Target, the carrier domain of the nonribosomal peptide synthetase easA from Emericella nidulans: TNNEVVEKDIREICAEVLRRPVGKIKLDKSFIAQGGDSLLAIKLMARCGEAGYTITINDMLQATSIRELCQSVKLAE

Starting nanobody binder, numbered sequentially along the chain: QVQLVESGGGLVQAGGSLRLSCAASGSLSSNSLTGWYRQAPGKQRELVAVIASGGGTQYADSVEGRSTISSDNAKNTVYLQLSSLKPEDTAVYYCNAVEYDPSRGGEATEYWGQGTQVTVSS

In silico complex, binder last:
């Protein structure tokens, strides 16, 4: 359930950053593979931080999918 | 302020290889991405590959399996190795760096190089 909430929230943030409907965000693809770029990756990191999810840029690029990225997220302290 | 200088472009036969270099005038923060973009005539600029300061990498689908991005932190240089080149890889290749400064409330700084031409002949 915690993983499901994180996936839902991160998927929504990805949709906002990519300016796409949330239904078009594939959990089995990476952010870059779905239209992300260097500046949008920074924006994703910042927006996730605002929502209480800590992601590093390195974690984001090492993740092969949004689902995998969600497994690396830490809750903000 | 960081300046980026690309090199390594040129004319190459289809099936050939090139190594592009992007030298930075200084170190980037730990929250940074360096990457390569390309723009072919009549097309929009597109991402080729990115590398995070921690070593994570991602590639565009169009070049996956035919490119490798790497870094030499001691030289502040990022490399893009292109192999199995095709005429559709012909483009100006740009180095880009984006860094995030958490001490400034999430403000991002973006740097671009001048571009290096890659031409792949059949």
């Amino acid at each position: 359930t915690n993983n499901e909430v994180v996936e839902k929230d991160i998927r929504e943030i990805c949709a906002e950053v990519l300016r796409r409907p949330v239904g078009k965000i594939k959990l089995d693809k990476s952010f870059i593979a779905q239209g992300g770029d260097s500046l949008l990756a920074i924006k994703l990191m910042a927006r996730c931080g605002e929502a209480g999810y800590t992601i590093t840029i390195n974690d984001m690029l090492q993740a092969t999918s949004i689902r995998e990225l969600c497994q690396s997220v830490k809750l903000a302290e | 302020q960081v300046q980026l200088v690309e090199s390594g472009g040129g004319l190459v036969q289809a099936g050939g290889s090139l190594r592009l270099s992007c030298a930075a005038s200084g170190s980037l923060s730990s929250n940074s991405l360096t990457g390569w973009y390309r723009q072919a005539p009549g097309k929009q600029r597109e991402l080729v590959a990115v590398i995070a300061s921690g070593g994570g990498t991602q590639y565009a689908d169009s070049v996956e399996g035919r490119s490798t991005i790497s870094s030499d932190n001691a030289k502040n240089t990022v490399y893009l190795q292109l192999s199995s080149l095709k005429p559709e890889d012909t483009a100006v290749y740009y180095c880009n760096a984006v860094e995030y400064d958490p001490s400034r409330g999430g403000e991002a700084t973006e740097y671009w190089g001048q571009g290096t031409q890659v031409t792949v002949s059949s």

All structures and effects of sequence changes described here are computed predictions, not measurements.

## Mutant 1

Val50Trp, Thr57Phe and Glu110Val modify the starting binder, and its predicted affinity falls steeply. Binder Val50 in CDR2 originally packs against target Leu61, while Thr57 and Glu110 only graze target Leu61 and Leu39, respectively. The mutant has no reliable modelled pose. Tryptophan may be too large for the space valine fills, but the three effects cannot be separated. The starting sequence remains the working design.

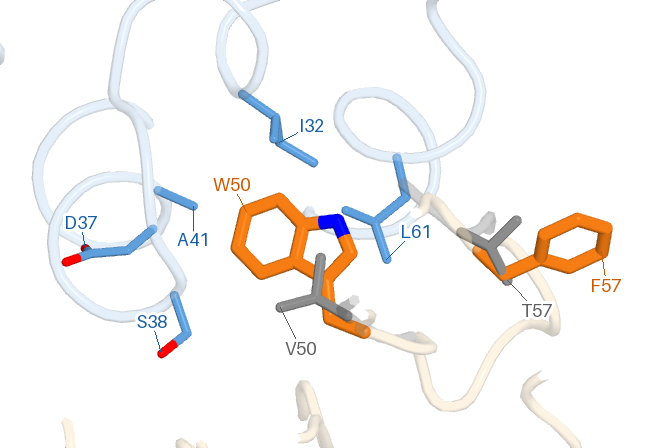
Val50Trp and Thr57Phe near target Ile32, Ser38 and Leu61, with old side chains in gray, new ones in orange and target residues in blue. Only one of the repeated predictions is pictured each time, with dashes for its possible hydrogen bonds; some don't hold up in repeat predictions, and the text doesn't count them.

## Mutant 2

The Ile51Asn, Gly55Lys and Tyr100Asn mutant is predicted to have sharply reduced affinity. In the working design, Ile51 lies at the edge of target Leu61, the Gly55 backbone hydrogen-bonds to target Asn58, and Tyr100 in CDR3 rests on target Ile42 and Met45. No dependable complex emerges after the substitutions. A small polar amide is plausibly a poor replacement for a ring on that hydrophobic surface, although either CDR2 change could also contribute. None is retained.

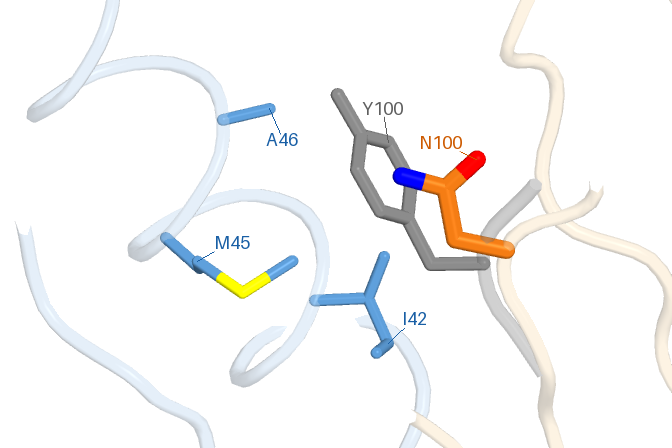
Tyr100Asn laid onto the earlier design's pose, with target Ile42, Met45 and Ala46.

## Mutant 3

For Ser32Phe with Gly56Ala, the computed verdict is a gain in binding. Binder Ala56 keeps the backbone hydrogen bond that glycine makes to target Asn58 and adds packing against target Asn58, Leu61 and Gln62. Phe32 in CDR1 has no persistent contact, where serine skims target Ile57. Elsewhere, binder Tyr100 reaches target Ile57, while binder Leu33 loses target Leu61 and Ala52 loosens from target Ile57 and Asn58. The added methyl at position 56 is the likelier cause, though it is not tested alone. Both substitutions enter the working design.

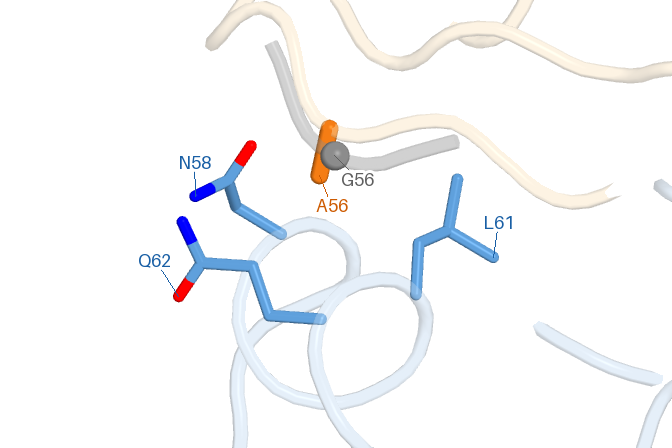
Gly56Ala with target Asn58, Leu61 and Gln62.

## Mutant 4

Asn96Phe is compared with the working design, and the predicted advantage lies heavily with the working design. Binder Asn96, at the base of CDR3, makes only marginal contact with target Ser38, yet with phenylalanine there the complex cannot be placed with confidence. The large nonpolar ring may suit this polar spot poorly or disturb the loop's base. Asparagine stays.

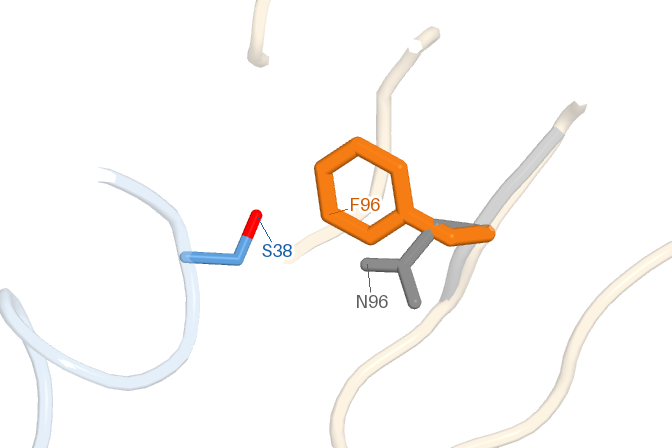
Asn96Phe laid onto the earlier design's pose, with target Ser38.

## Mutant 5

Swapped into the working design, Ile51Gln and Val98Ile leave predicted binding about the same. Binder position 51 stays peripheral to target Leu61. In CDR3, the extra carbon of Ile98 turns valine's light contact with target Ser38, Leu39 and Ile42 into firmer packing, and binder Pro102 now meets target Met45. These closer contacts bring no net benefit, and the pair is not adopted.

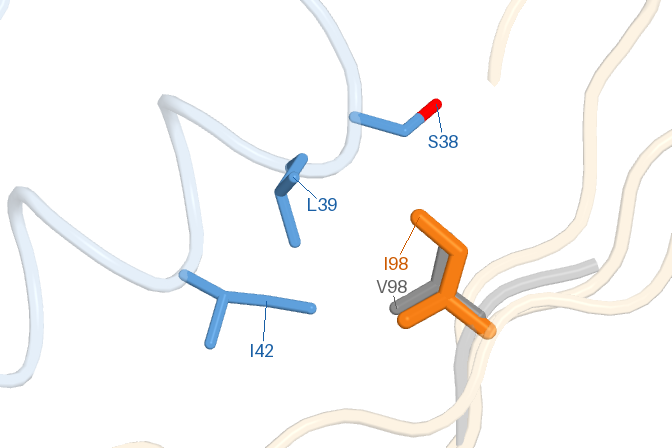
Val98Ile with target Ser38, Leu39 and Ile42.

## Mutant 6

In the model, Tyr100Thr appears to compromise binding. Binder Tyr100 spans target Ile42, Met45 and Ile57, whereas threonine keeps the first two and loses Ile57. Binder Leu33, Ala52 and Gly55 regain contacts with target Leu61, Ile57 and Asn58, respectively, without making up the deficit. The broad aromatic ring probably covers this hydrophobic patch better than a short side chain can, and it is kept.

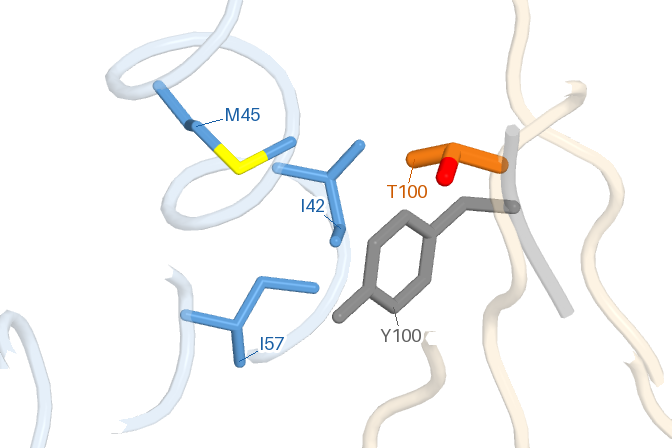
Tyr100Thr with target Ile42, Met45 and Ile57.

## Mutant 7

With Leu33Ile, Asn96Arg and Glu110Ala, the binder's computed affinity drops sharply. Binder Ile33 packs on target Ser38 and Ile57 just as leucine does. Arg96 brushes target Asp37, Ser38 and Leu39 but forms no salt bridge with the aspartate, and Ala110 gives up glutamate's faint contact with target Leu39. The binder's Gly55 backbone regains its bond to target Asn58. These small shifts do not explain so large a loss, although mutant 4 makes position 96 a suspect. All three are discarded.

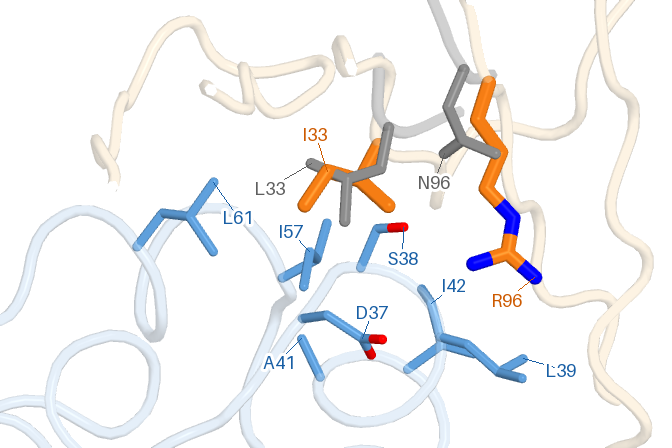
Leu33Ile and Asn96Arg with target residues including Asp37, Ser38, Leu39 and Ile57.

## Mutant 8

Tyr100Arg is an affinity-reducing change in the modelled complex. Binder Arg100 lies along target Ile42 and Met45 and reaches Ala46, but it loses Ile57. The same compensating contacts appear as with threonine, again to no avail. Length alone therefore seems insufficient: a flexible, charged side chain is probably a poorer match for this nonpolar surface than a flat ring. Tyrosine remains.

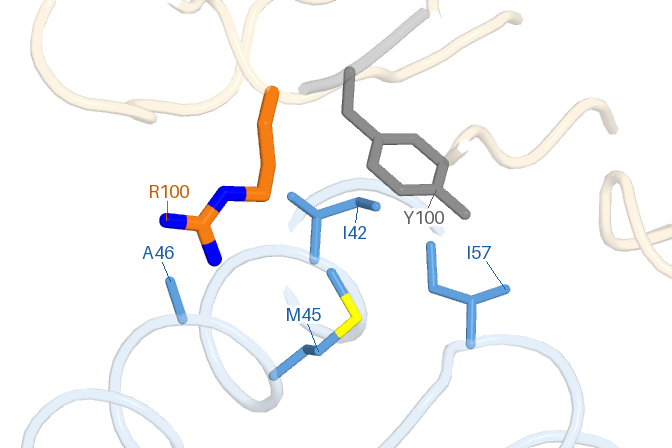
Tyr100Arg with target Ile42, Met45, Ala46 and Ile57.

## Mutant 9

Gly54Asp with Tyr100Val registers a large loss in predicted binding. Binder Gly54 in CDR2 sits just within reach of target Asn58, and Tyr100 covers target Ile42, Met45 and Ile57. The mutant yields no trustworthy pose. Removing the ring is consistent with the earlier losses at position 100, and replacing a loop glycine may add backbone strain, but neither effect is isolated. The working design is unchanged.

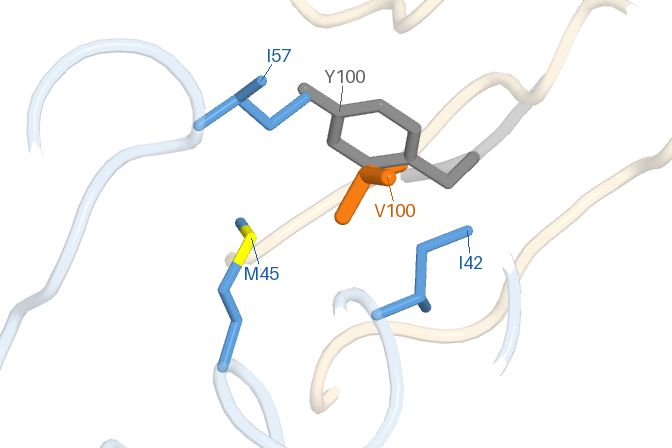
Tyr100Val with target Ile42, Met45 and Ile57.

## Mutant 10

Between Val50Ala and the working design, predicted binding favors the working design. Binder Val50 packs against target Leu61, which the shorter alanine hardly reaches. Binder Leu33 picks up contact with that leucine but does not compensate. Together with the tryptophan-containing mutant 1, this suggests that a medium-sized hydrophobic residue fits here, and valine is retained.

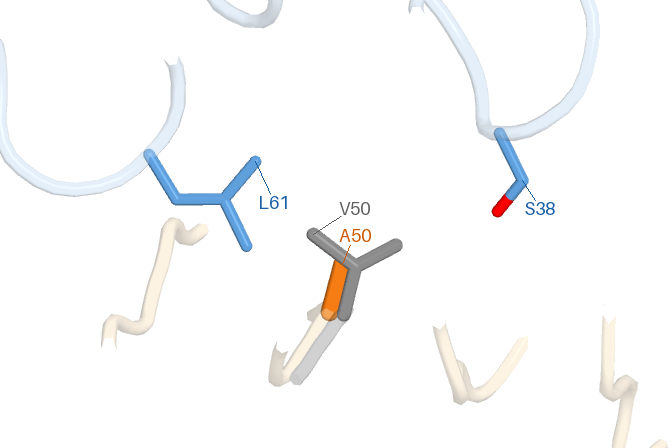
Val50Ala with target Ser38 and Leu61.

## Mutant 11

Introduced into the working design, Asn96Gly severely impairs predicted binding. The binder's slight contact with target Ser38 disappears, and framework Leu47 gains packing on target Asp37. The contacts do not account for the size of the effect. Since every mutant replacing Asn96 fares badly, with larger and smaller residues alike, asparagine may support the local structure or polar environment. It stays in place.

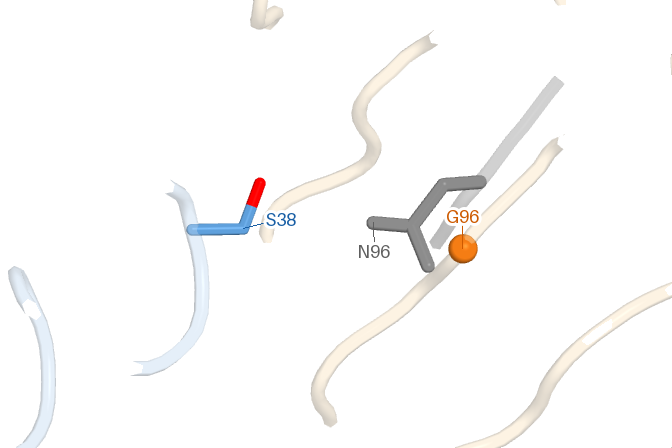
Asn96Gly with target Ser38.

## Mutant 12

Tyr59Leu appears neutral for computed binding. Binder Tyr59 in CDR2 only skims target Ile32, and leucine makes no lasting contact. Binder Asn96 gains a hydrogen bond to target Ser38, with no overall benefit. Position 59 seems to contribute little to the interface, and the substitution is not carried forward.

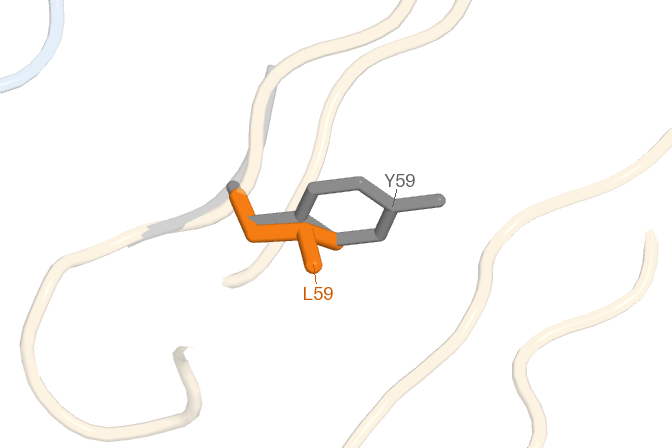
Gly-free side chains compared for Tyr59Leu, with no target residue close enough to be drawn.

## Mutant 13

Gly105Leu modifies the binder's CDR3, and predicted affinity holds steady. Glycine lies at the margin of target Ala46, whereas leucine packs on both Ala46 and Met45. In the binder framework, Leu47 meets target Asp37, and Asp61 forms a salt bridge with target Lys29. Although the new pairings are chemically reasonable, they yield no net gain, and Gly105 is kept.

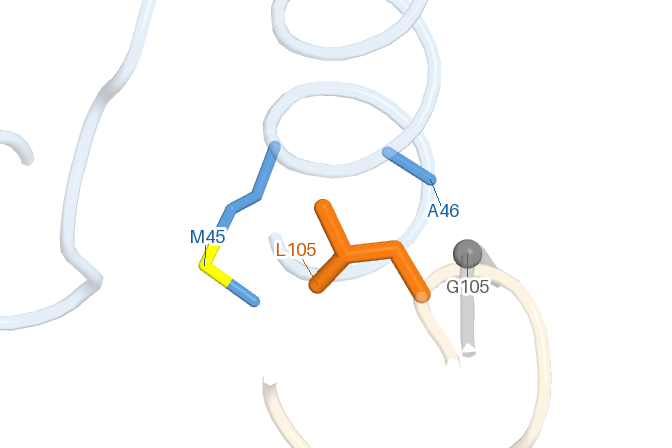
Gly105Leu with target Met45 and Ala46.

## Mutant 14

The Ala52Ser and Thr57Gln pair is affinity-neutral in the prediction. Binder Ala52 lightly touches target Ile57, Asn58 and Leu61. Serine hydrogen-bonds to that asparagine, but the backbone bond from binder Ala56 is lost, so one bond may simply replace another. Binder position 57 remains marginal to target Leu61. The framework contacts of mutant 13 recur, with binder Asp61 also packing on target Ala33. Neither substitution is adopted.

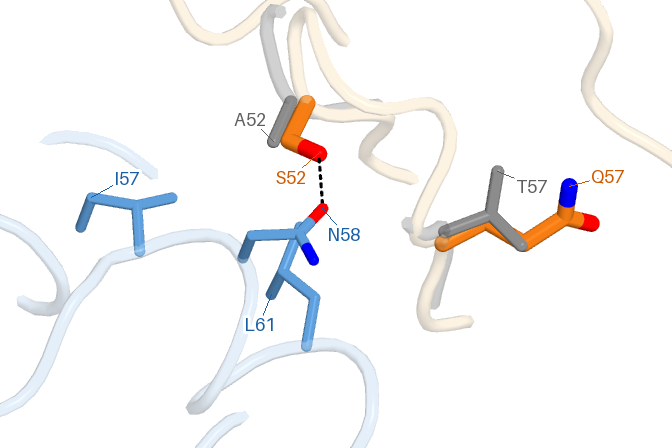
Ala52Ser and Thr57Gln with target Ile57, Asn58 and Leu61.

## Mutant 15

For Ala52Ile, the predicted effect on binding is neutral. The larger binder side chain packs on target Asn58 and Leu61, but it cannot hydrogen-bond, and binder Ala56 loses both its bond and its packing with target Asn58. The framework contacts of mutant 14 appear again. The added hydrophobic contact seems only to offset what is displaced, so the working design stands.

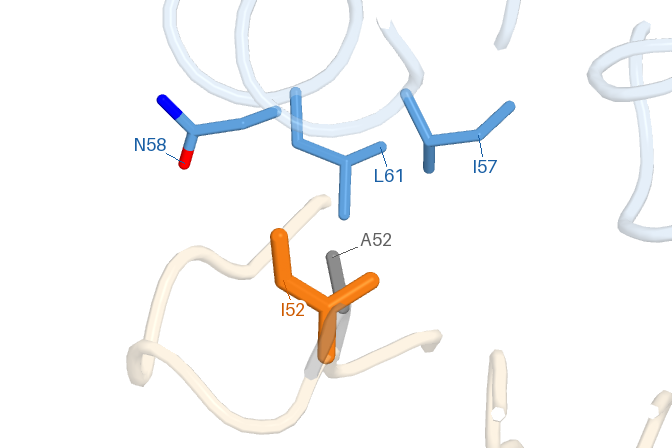
Ala52Ile with target Ile57, Asn58 and Leu61.

## Mutant 16

Leu33Met with Ala52Leu is set against the working design, which holds a wide predicted advantage. Binder Leu33 in CDR1 normally packs on target Ser38 and Ile57, and Ala52 also lies near Ile57. No credible pose is found for the mutant. Because isoleucine is tolerated at position 52, bulk there is not a sufficient explanation. Leucine's shape, the methionine or their combination may be responsible, and both changes are dropped.

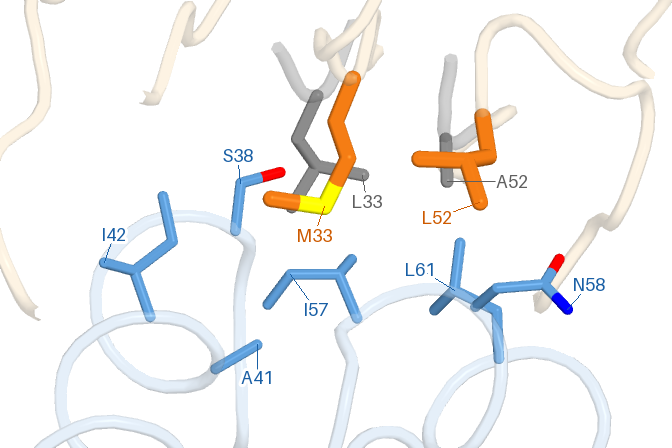
Leu33Met and Ala52Leu with target residues including Ser38, Ile57, Asn58 and Leu61.

## Mutant 17

Placed together in the working design, Thr34Gln, Ala56Gly and Gly106Tyr do not appreciably alter predicted binding. Binder position 34 has no stable target contact before or after. Gly56 keeps the backbone bond to target Asn58 but gives up alanine's packing on Asn58, Leu61 and Gln62. In CDR3, Tyr106 packs on target Met45 and Ala46, where glycine only grazes Ala46. Binder Val50 also gains target Ile32, and binder Gln58 bonds to the backbone of target Met60. Gains and losses may cancel, and the set is not retained.

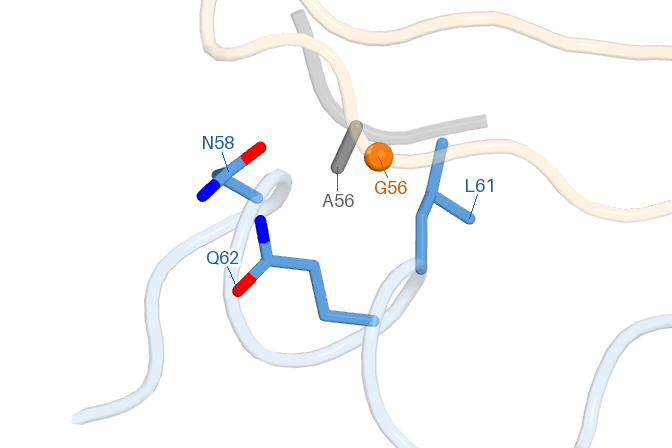
Ala56Gly with target Asn58, Leu61 and Gln62.

## Mutant 18

According to the model, Ala52Asn appears to boost binding. Binder Asn52 both hydrogen-bonds to target Asn58 and packs on target Leu61, whereas serine offers only the bond and isoleucine only packing. That combination probably outweighs the contacts lost between binder Ala56 and target Asn58 and between binder Val50 and target Leu61. The salt bridge from binder Asp61 to target Lys29 and its accompanying framework contacts return, but they also occur in neutral mutants and are unlikely to explain the gain. Asn52 joins the working design.

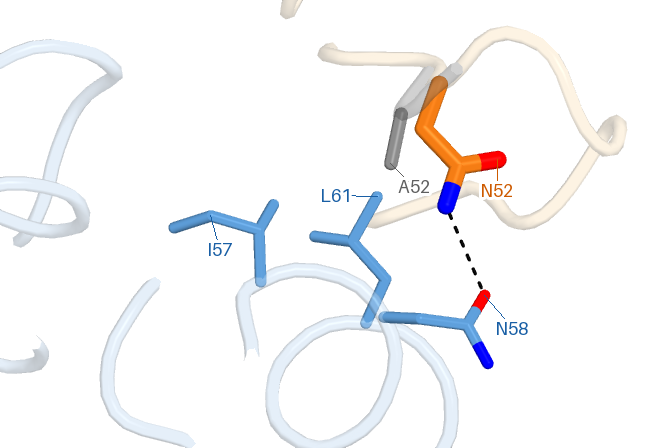
Ala52Asn with target Ile57, Asn58 and Leu61.

## Mutant 19

Phe32Ser, Ala56Leu and Gly106Tyr modify the binder, and its predicted affinity rises. Binder position 32 returns to serine and stays clear of the target. Ala56, which by now packs only on target Leu61, gives way to a leucine that also covers target Asn58 and Gln62. Tyr106 lies across target Ile42, Met45 and Ala46, where glycine has no steady contact. Binder Gln58 gains a bond to the target Met60 backbone, while binder Tyr37 loses its bond to the target Ser38 side chain. Wider packing at positions 56 and 106 is the likely source of the gain, though their shares are unresolved. All three substitutions are kept.

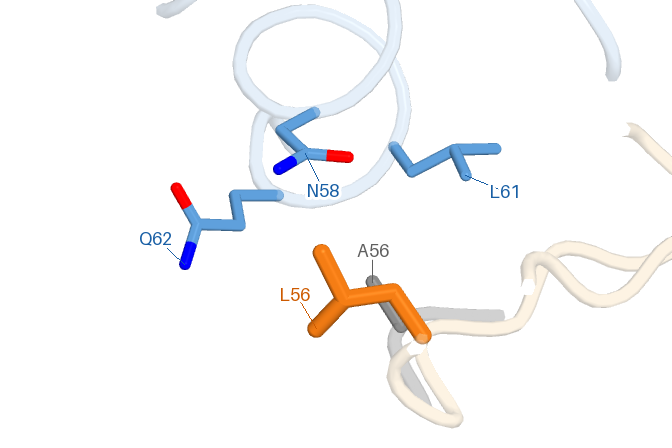
Ala56Leu with target Asn58, Leu61 and Gln62.

## Final design and target preferences

Mutant 19 is the best design overall: QVQLVESGGGLVQAGGSLRLSCAASGSLSSNSLTGWYRQAPGKQRELVAVINSGGLTQYADSVEGRSTISSDNAKNTVYLQLSSLKPEDTAVYYCNAVEYDPSRGYEATEYWGQGTQVTVSS

It differs from the start by Ala52Asn, Gly56Leu and Gly106Tyr. Its modelled interface is confident, and its predicted binding is far better than that of the starting binder.

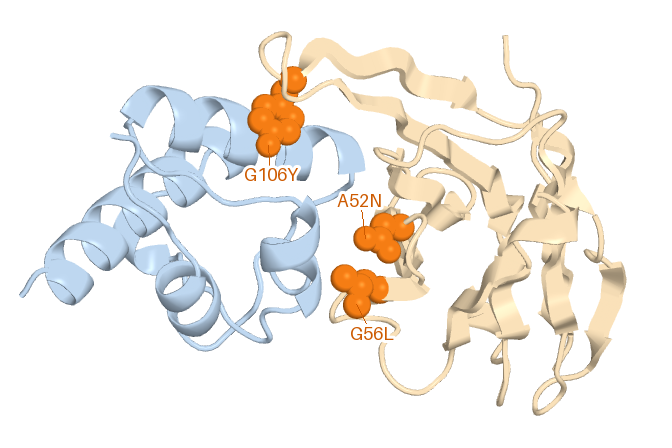
The whole final complex, with the target in pale blue, the binder in pale orange and side chains that differ from the start as orange spheres.

The predictions favor a binder that covers two helical surfaces of the target. Around target Asn58, Leu61 and Gln62, CDR2 does best with a side chain at position 52 that can both hydrogen-bond and pack, such as asparagine, alongside a hydrophobic residue such as leucine at 56. Over target Ile42, Met45, Ala46 and Ile57, the preference is for broad aromatic rings in CDR3, clearly at position 100 and more tentatively at 106.

Supporting nonpolar contacts run from binder Leu33 to target Ser38 and Ile57, from Leu47 to target Ile32 and Asp37, and from Val98 to target Leu39, which binder Glu110 also touches. Polar anchoring comes from binder Gln58, bonded to target Ser30 and the backbone of Met60, Leu61 and Ala63, and from binder Tyr37, bonded to the target Ser38 backbone. Binder Asp61 pairs with target Lys29.

The predictions argue against replacing binder Asn96, shrinking Val50, or exchanging Tyr100 for a small or charged residue. Tryptophan at 50, methionine at 33, leucine at 52 and charged replacements for Gly54 or Gly55 are suspect, though each appears only in combination. Extra hydrophobic contact at binder positions 52, 98 or 105 brings no predicted gain in the mutants tried, so a closer contact is not in itself evidence of a better design.